Review of a minibinder against the C2 domain of human synaptotagmin-10

Target, the synaptotagmin-10 C2 domain: ICGKLNFTLQYDYENELLVVKIIKALDLPAKDFTGTSDPYVKMYLLPDRKKKFQTRVHRKTLNPLFDETFQFPVAYDQLSNRKLHFSVYDFDRFSRHDMIGEVILDNLFEVSDLSREATVWK

Starting binder: GSEEIIEEAIERIEKISPESAREAILEFVKREEGEEGFKKTKKNIKDYDYEMIKMFVRVVGEDNPENAIMILKLAEELQ

Here is the predicted structure of the unmutated complex.
């Protein structure tokens, strides 16, 4: 079973921000017996784990449409030392949320106004 | 609408200590889900930061906006 995460990256040189838009995910794996999930995306600009962003939770969908934008303060010349980490979780009120996929991106110093689609593989 | 109610509650919860907000969530769960729900949530919520607190409040508020209001009132009482 294979999922995909669709997002864009661009760098705002004026404000020194890595701008990340999480557009959507497609074909996410379902929870064991429910046939669906409650996905959200967590992200870091590694190695820093203190600054994090999370999308809202989308209930009962394997194809969430997030359309949420996040901004990581970072100097352009520091991007070569940083990795963008996305993890997709399944929300649960009571238990630890299960990670259903992740994407790790390096080579961020070449970021441009490109829309990228990355496959979330579990 | 209901989204405005939820987001206003969240804004006010952000002004309360995360410790009090976590306790409010625990009390909410005890009332809604009983002792077993409380015990499970207590184990997992210890390290919730504001982002996880907000996420929880949004999810339960989407089921019923009064849930977000209840958590806010409990948090205000506990601070």
């Amino acid at each position: 079973i294979c999922g995909k995460l669709n997002f864009t990256l661009q760098y705002d040189y004026e404000n020194e921000l890595l701008v990340v838009k999480i557009i959507k995910a497609l074909d996410l794996p379902a929870k064991d017996f429910t046939g669906t999930s409650d996905p959200y995306v967590k992200m870091y600009l590694l190695p820093d784990r203190k600054k994090k962003f999370q999308t809202r939770v989308h209930r009962k969908t394997l194809n969430p449409l997030f359309d949420e934008t996040f901004q990581f303060p970072v100097a352009y010349d520091q991007l070569s030392n940083r990795k963008l980490h996305f993890s997709v979780y399944d929300f649960d009120r009571f238990s630890r949320h299960d990670m259903i996929g992740e994407v790790i991106l390096d080579n961020l110093f070449e970021v441009s106004d490109l829309s990228r689609e990355a496959t979330v593989w579990k | 609408g209901s989204e405005e109610i939820i987001e206003e509650a969240i804004e006010r919860i952000e002004k309360i200590s995360p410790e009090s907000a976590r306790e409010a969530i625990l009390e909410f769960v005890k009332r809604e889900e009983g002792e077993e729900g409380f015990k499970k949530t207590k184990k997992n919520i210890k390290d919730y930061d504001y982002e996880m607190i907000k996420m929880f409040v949004r999810v339960v508020g989407e089921d019923n906006p009064e849930n977000a209001i209840m958590i806010l009132k409990l948090a205000e009482e506990l601070q």

Every structure and effect on binding described here is a model's prediction, presumably a fair guess but never measured.

The first mutant is N44V/F56Y. In the starting binder, N44 on helix 3 hydrogen-bonds to the backbone of target F94 and touches S95, while F56 on helix 4 rests against target R93. The mutant comes out ahead in the prediction and becomes the reference, the design on which edits are made and against which they are judged. V44 gives up the hydrogen bond and lies along target S95 and R96, and Y56 stays against R93. Valine may fit this target loop better, or tyrosine may be a better neighbour for arginine, but the pair does not separate the two.

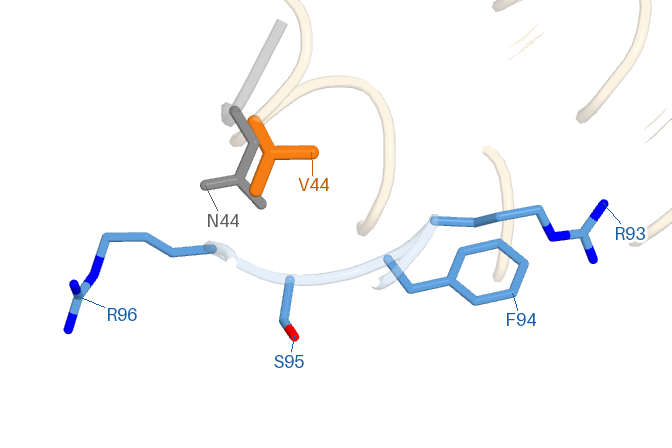
Binder edit N44V, with the old side chain in gray, the new one in orange and target R93, F94, S95 and R96 in blue. Dashes in these pictures mark polar contacts in a single prediction; the text counts only contacts that most of the models share.

E33F/K40R/E66Q changes binder E33 on helix 2, which forms a salt bridge with target R93 and touches F94; K40 on helix 3, also against F94; and E66 on helix 5, which has no lasting target contact. Predicted binding is about the same, and the reference stays. F33 and R40 both meet F94, and R40 hydrogen-bonds to target S95. Binder V29, T41 and Y56 also reach target F94, the R93 backbone and F91, respectively. These gains may only offset the lost salt bridge.

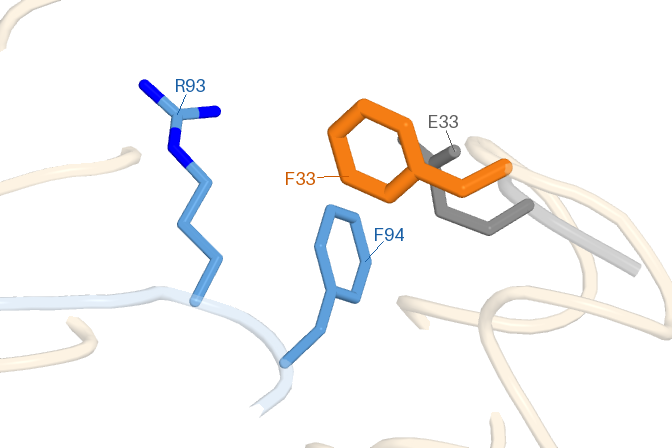
Binder edit E33F beside target R93 and F94.

In E3A/E33Y/V44N, binder E3 on helix 1 starts out grazing target R56, E33 engages R93 and F94, and V44 lies along S95 and R96. The mutant scores level with the reference and is not kept. A3 loses contact, Y33 hydrogen-bonds to R93 while touching F94, and N44 recovers its bond to the F94 backbone. Binder E62 also pairs with target R59. Valine at 44 thus seems dispensable, at least in this company.

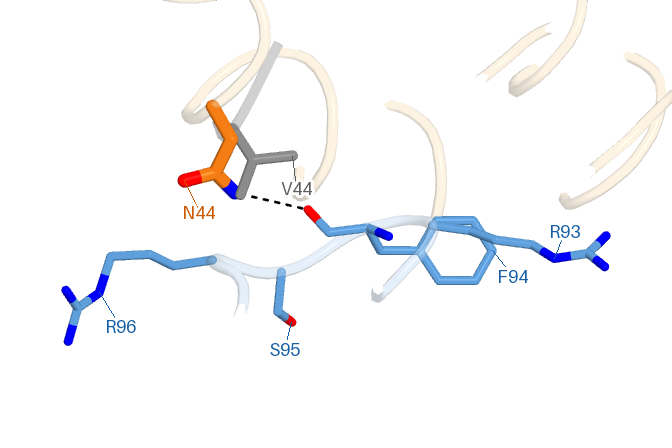
Binder edit V44N with target R93 through R96.

E7Y/K40F/V60H replaces binder E7 on helix 1, which forms a salt bridge with target R56, along with K40 against F94 and V60 on helix 4 against R93. Predicted binding is far weaker, and the model can no longer place the binder reliably, so no new contacts can be read. Losing the charge pair or crowding R93 with histidine could each be responsible, and K40F cannot be excluded.

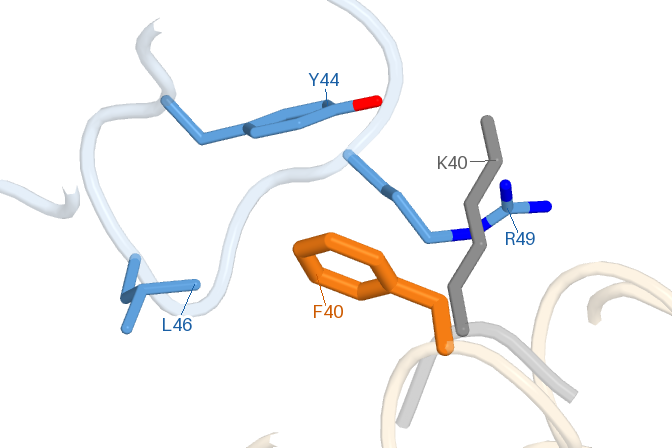
Binder edit K40F, with the old binder overlaid on the new pose, near target Y44, L46 and R49.

E33Y/V44Y/M52D revisits the binder residues facing target R93 through R96 and adds M52 on helix 4, which brushes target Y40, Q54 and H97. The set is predicted to be harmless but no help. Y33 touches F94, Y44 spreads over F94, S95 and R96 with hydrogen bonding to the loop backbone, and D52 forms a salt bridge with target K52. The added polar contacts may do little more than repay the cost of shedding water and losing the E33 salt bridge.

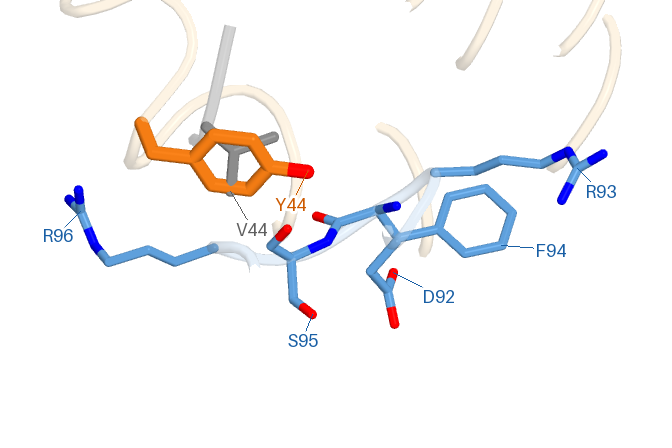
Binder edit V44Y with target D92 through R96.

E7G/Y48N/M52H alters binder E7, the partner of target R56, and residues with only light contacts: loop residue Y48 near target D92 and H97, and M52 near Y40, Q54 and H97. It scores far below the reference, with no dependable binding pose. E7 is the position it shares with the earlier collapse, which points to that salt bridge without proving the case. Glycine could also loosen helix 1.

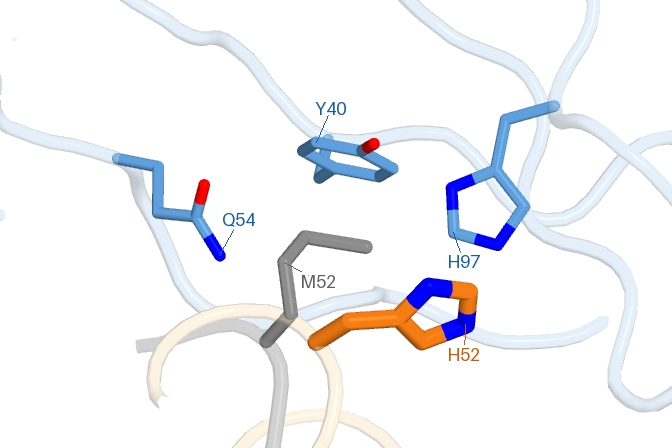
Binder edit M52H with target Y40, Q54 and H97.

E33F/G37E/K40R changes the binder around target F94, which E33 and K40 touch and G37 on helix 3 only skims; E33 also pairs with target R93. The edits are predicted to stabilize the complex, and this mutant becomes the reference. Binder V29, F33, E37 and R40 now surround F94, R40 hydrogen-bonds to target S95, and binder D63 regains its starting salt bridge with R93. Since E33F/K40R gives no gain alongside E66Q, a side chain at 37 plausibly completes a pocket for the ring, although G37E is never tested alone.

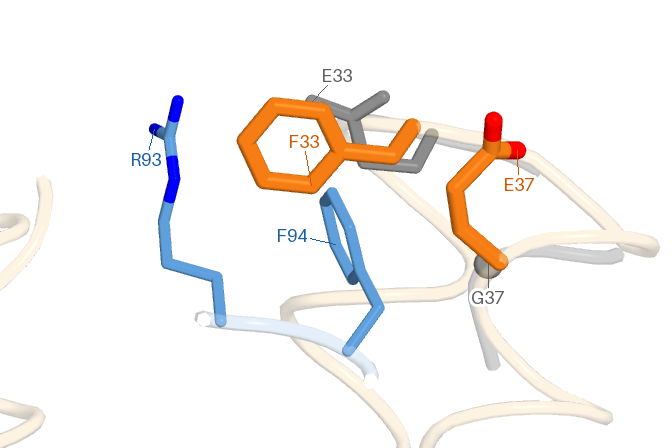
Binder edits E33F/G37E with target R93 and F94.

S20T/D47E makes conservative changes at binder S20 on helix 2, which has no regular target contact, and D47 on helix 3, just within reach of target R96. The prediction hardly moves, and neither edit is kept. The longer E47 forms a salt bridge with R96, while T20 remains out of contact. A charge pair at the rim is probably too exposed to water to add much.

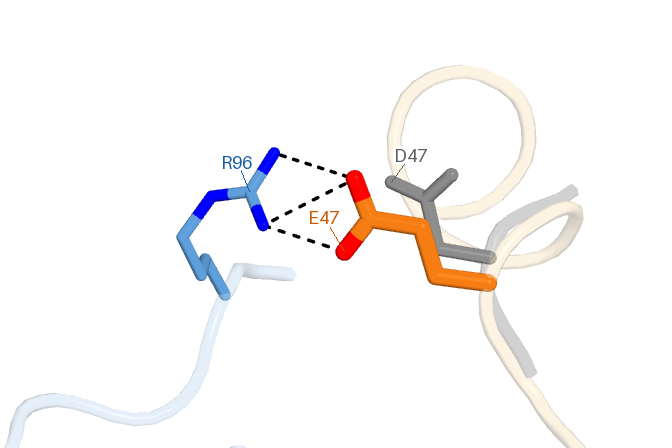
Binder edit D47E with target R96.

E37W/D49Q/D63Q removes acidic groups from binder E37 against target F94, loop residue D49 paired with K52, and D63 on helix 4 paired with R59 and R93. The mutant comes out even with the reference. W37 stays on F94, Q49 lets go, and Q63 touches R59 and hydrogen-bonds to R93. Binder R40 loses its contacts, but F33 reaches target R93 and Y48 hydrogen-bonds to H97. Neutral contacts appear able to stand in for these salt bridges.

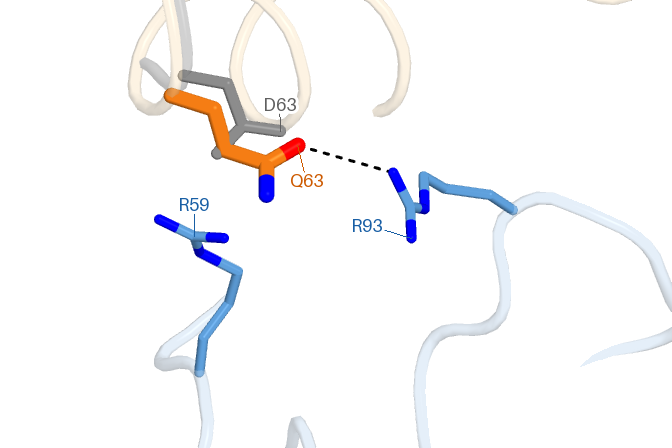
Binder edit D63Q with target R59 and R93.

V44W/M52T/V59E acts on binder V44 beside target S95 and R96, M52 now against H97, and V59 on helix 4 over V57, R59 and F91. Predicted binding is essentially unchanged. W44 keeps the same partners, T52 makes only glancing contact, and E59 adds a salt bridge and a backbone hydrogen bond with target R59 while still touching V57 and F91. Partly burying a carboxylate beside nonpolar residues may cancel the benefit of pairing it.

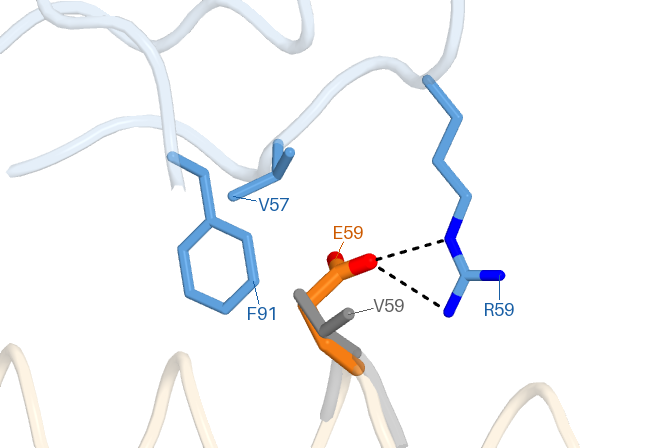
Binder edit V59E with target V57, R59 and F91.

Y48Q/V59W changes the same binder valine over target V57, R59 and F91, together with Y48 at the fringe of D92 and H97. It scores neither above nor below the reference. Q48 falls out of contact, while W59 keeps the valine's partners and extends to target D38 and R93. Binder D63 loses its salt bridge with R93, so the large ring may simply trade one interaction for another.

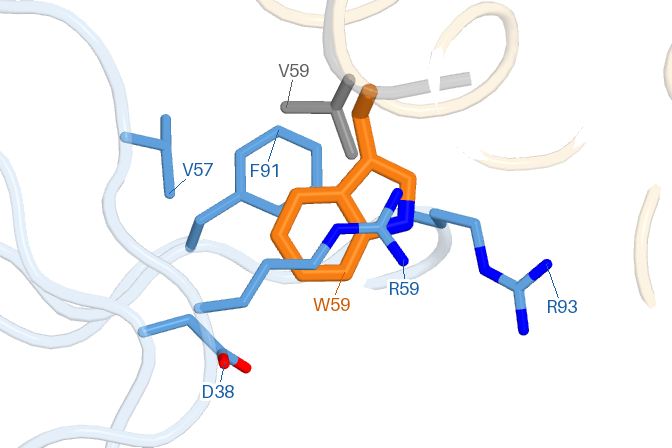
Binder edit V59W with target D38, V57, R59, F91 and R93.

E51W/M52L/D63Y lies wholly on binder helix 4, where E51 touches target K52, M52 touches H97, and D63 pairs with R59 and R93. It is predicted to be very harmful, leaving the binder's placement uncertain. Because an earlier mutant tolerates glutamine at 63, losing that charge is an unlikely sole cause. Bulky rings at 51 and 63 may keep the helix from seating.

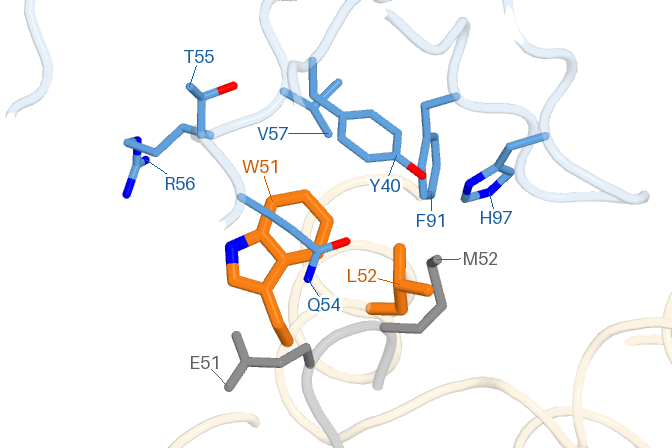
Binder edits E51W/M52L with target Y40, Q54 through V57, F91 and H97.

In K42L/E51S/I69V, only binder E51 has a steady partner, target K52; K42 on helix 3 and I69 on helix 5 have none. Predicted binding is stronger, and all three edits pass into the reference. S51 only brushes target K52 and Q54, and L42 and V69 stay off the target, so the contacts do not explain the gain. An effect on the binder's own fold is possible.

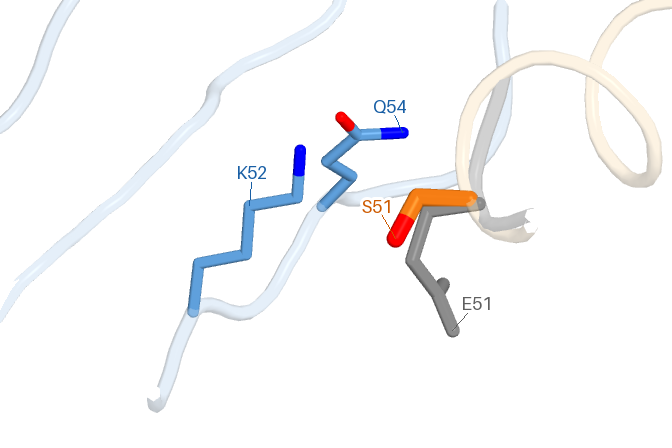
Binder edit E51S with target K52 and Q54.

E37I/S51L puts aliphatic side chains in place of binder E37 on target F94 and S51 near K52 and Q54. The pair is predicted to be neutral and is set aside. I37 keeps the F94 contact and L51 settles against K52 and Q54. Binder T41 reaches F94, but R40 withdraws from F94 and S95, perhaps balancing the gains.

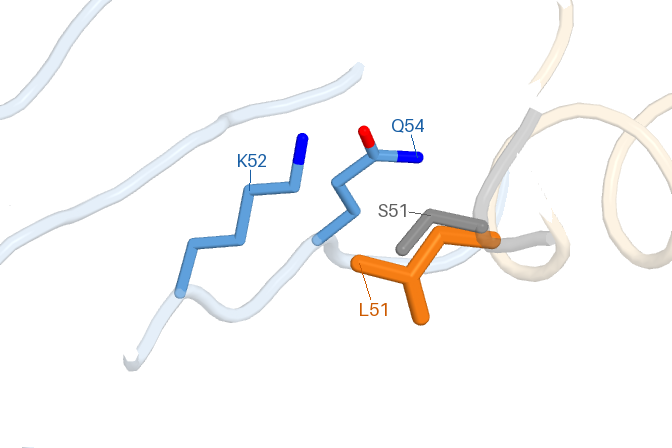
Binder edit S51L with target K52 and Q54.

G1S/M52D/K73E changes binder M52, which leans on target H97, plus the terminal G1 and K73 on helix 5, neither in lasting contact. The mutant ties with the reference in the prediction. D52 pairs with target K52, binder R40 with D92, and binder E62 with R56, while S1 and E73 remain unengaged. Extra surface salt bridges again seem to buy little.

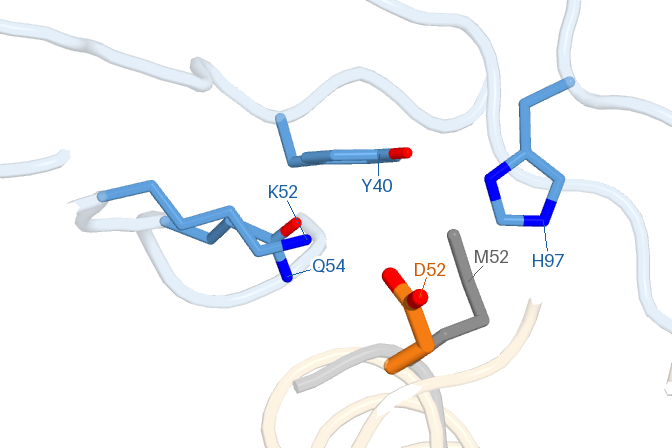
Binder edit M52D with target Y40, K52, Q54 and H97.

E3A/E36K/M52D replaces the same methionine on target H97, along with binder E3, now paired with target R56, and E36 on helix 3, which has no regular partner. The modelled complex is about as stable as before. D52 again finds target K52, A3 and K36 make no steady contact, and binder R40 loses its bond to S95. The E3 salt bridge looks expendable, unless D52 is compensating for it.

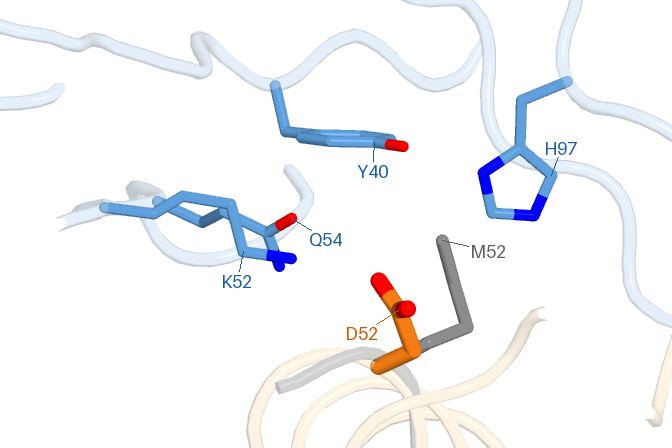
Binder edit M52D among target Y40, K52, Q54 and H97.

E37F/V60Y/E62Y introduces rings at binder E37, against target F94, and at V60 and E62 on helix 4, which lightly touch R93 and R56, respectively. It comes out far behind in the prediction. F37 still meets F94, Y60 lies against R93, and Y62 hydrogen-bonds to R56. Binder Y56 gains contacts with target F91, D92 and H97, but binder E3, R40 and M52 lose their links to R56, S95 and H97. This suggests that added bulk shifts the binder, possibly at 60, where histidine also accompanies a large drop.

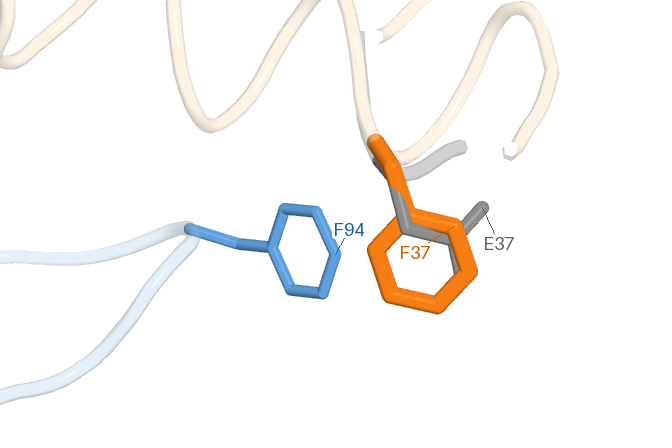
Binder edit E37F with target F94.

S51Y/E62Q changes binder S51, at the edge of target K52 and Q54, and E62, at the edge of R56. The pair is predicted to destabilize the complex. Y51 rests on K52 and hydrogen-bonds to its backbone, Q62 loses contact, and the salt bridges from binder E3 to R56 and D63 to R93 disappear. The ring may nudge helix 4 out of position, or the charge at 62 may matter near this basic surface.

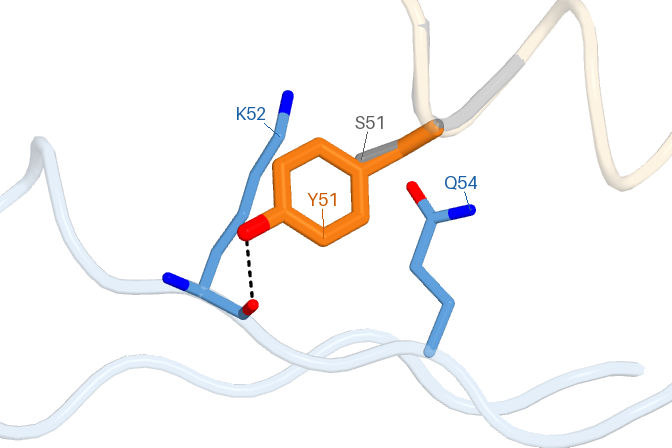
Binder edit S51Y with target K52 and Q54.

The best design overall is the reference produced by K42L/E51S/I69V, which carries E33F/G37E/K40R/K42L/N44V/E51S/F56Y/I69V relative to the start. It comes out far ahead of the starting binder in the prediction, with moderate confidence in its interface.

Final binder: GSEEIIEEAIERIEKISPESAREAILEFVKREFGEEEFKRTLKVIKDYDYSMIKMYVRVVGEDNPENAVMILKLAEELQ

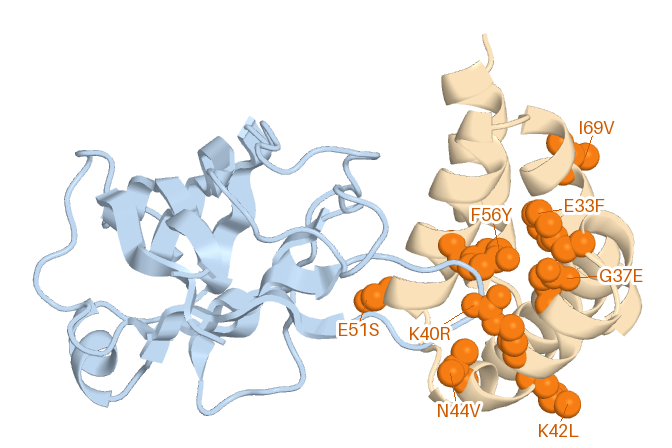
The whole final complex, with the target in pale blue, the binder in pale orange and side chains that differ from the start as orange spheres.

The predictions favor a binder that encloses target F94 and meets the surrounding basic loops with acidic side chains. Binder V29, F33, E37 and R40 form the enclosure, with isoleucine or tryptophan also tolerated at 37. Position 44, beside target S95 and R96, accepts small or aromatic residues. On helix 4, the nonpolar M55 covers target Y40, Q54, V57 and F91, though it is never varied. V59 covers target V57, R59 and F91 and tolerates glutamate or tryptophan, and the Y56 ring supports R93. Among the binder's acids, E7 opposite target R56 looks the most worth keeping, while E3, D49 and D63 can each be neutralized in some combination.

The predictions disfavor mutants that remove E7, enlarge V60, replace E62, or put aromatic rings at 51 or 63, although every such warning rests on edits made together. Added salt bridges at the rim bring no clear gain. What the predictions favor is a filled pocket around target F94, an acid facing target R56, and compact side chains at binder positions 51, 60 and 63.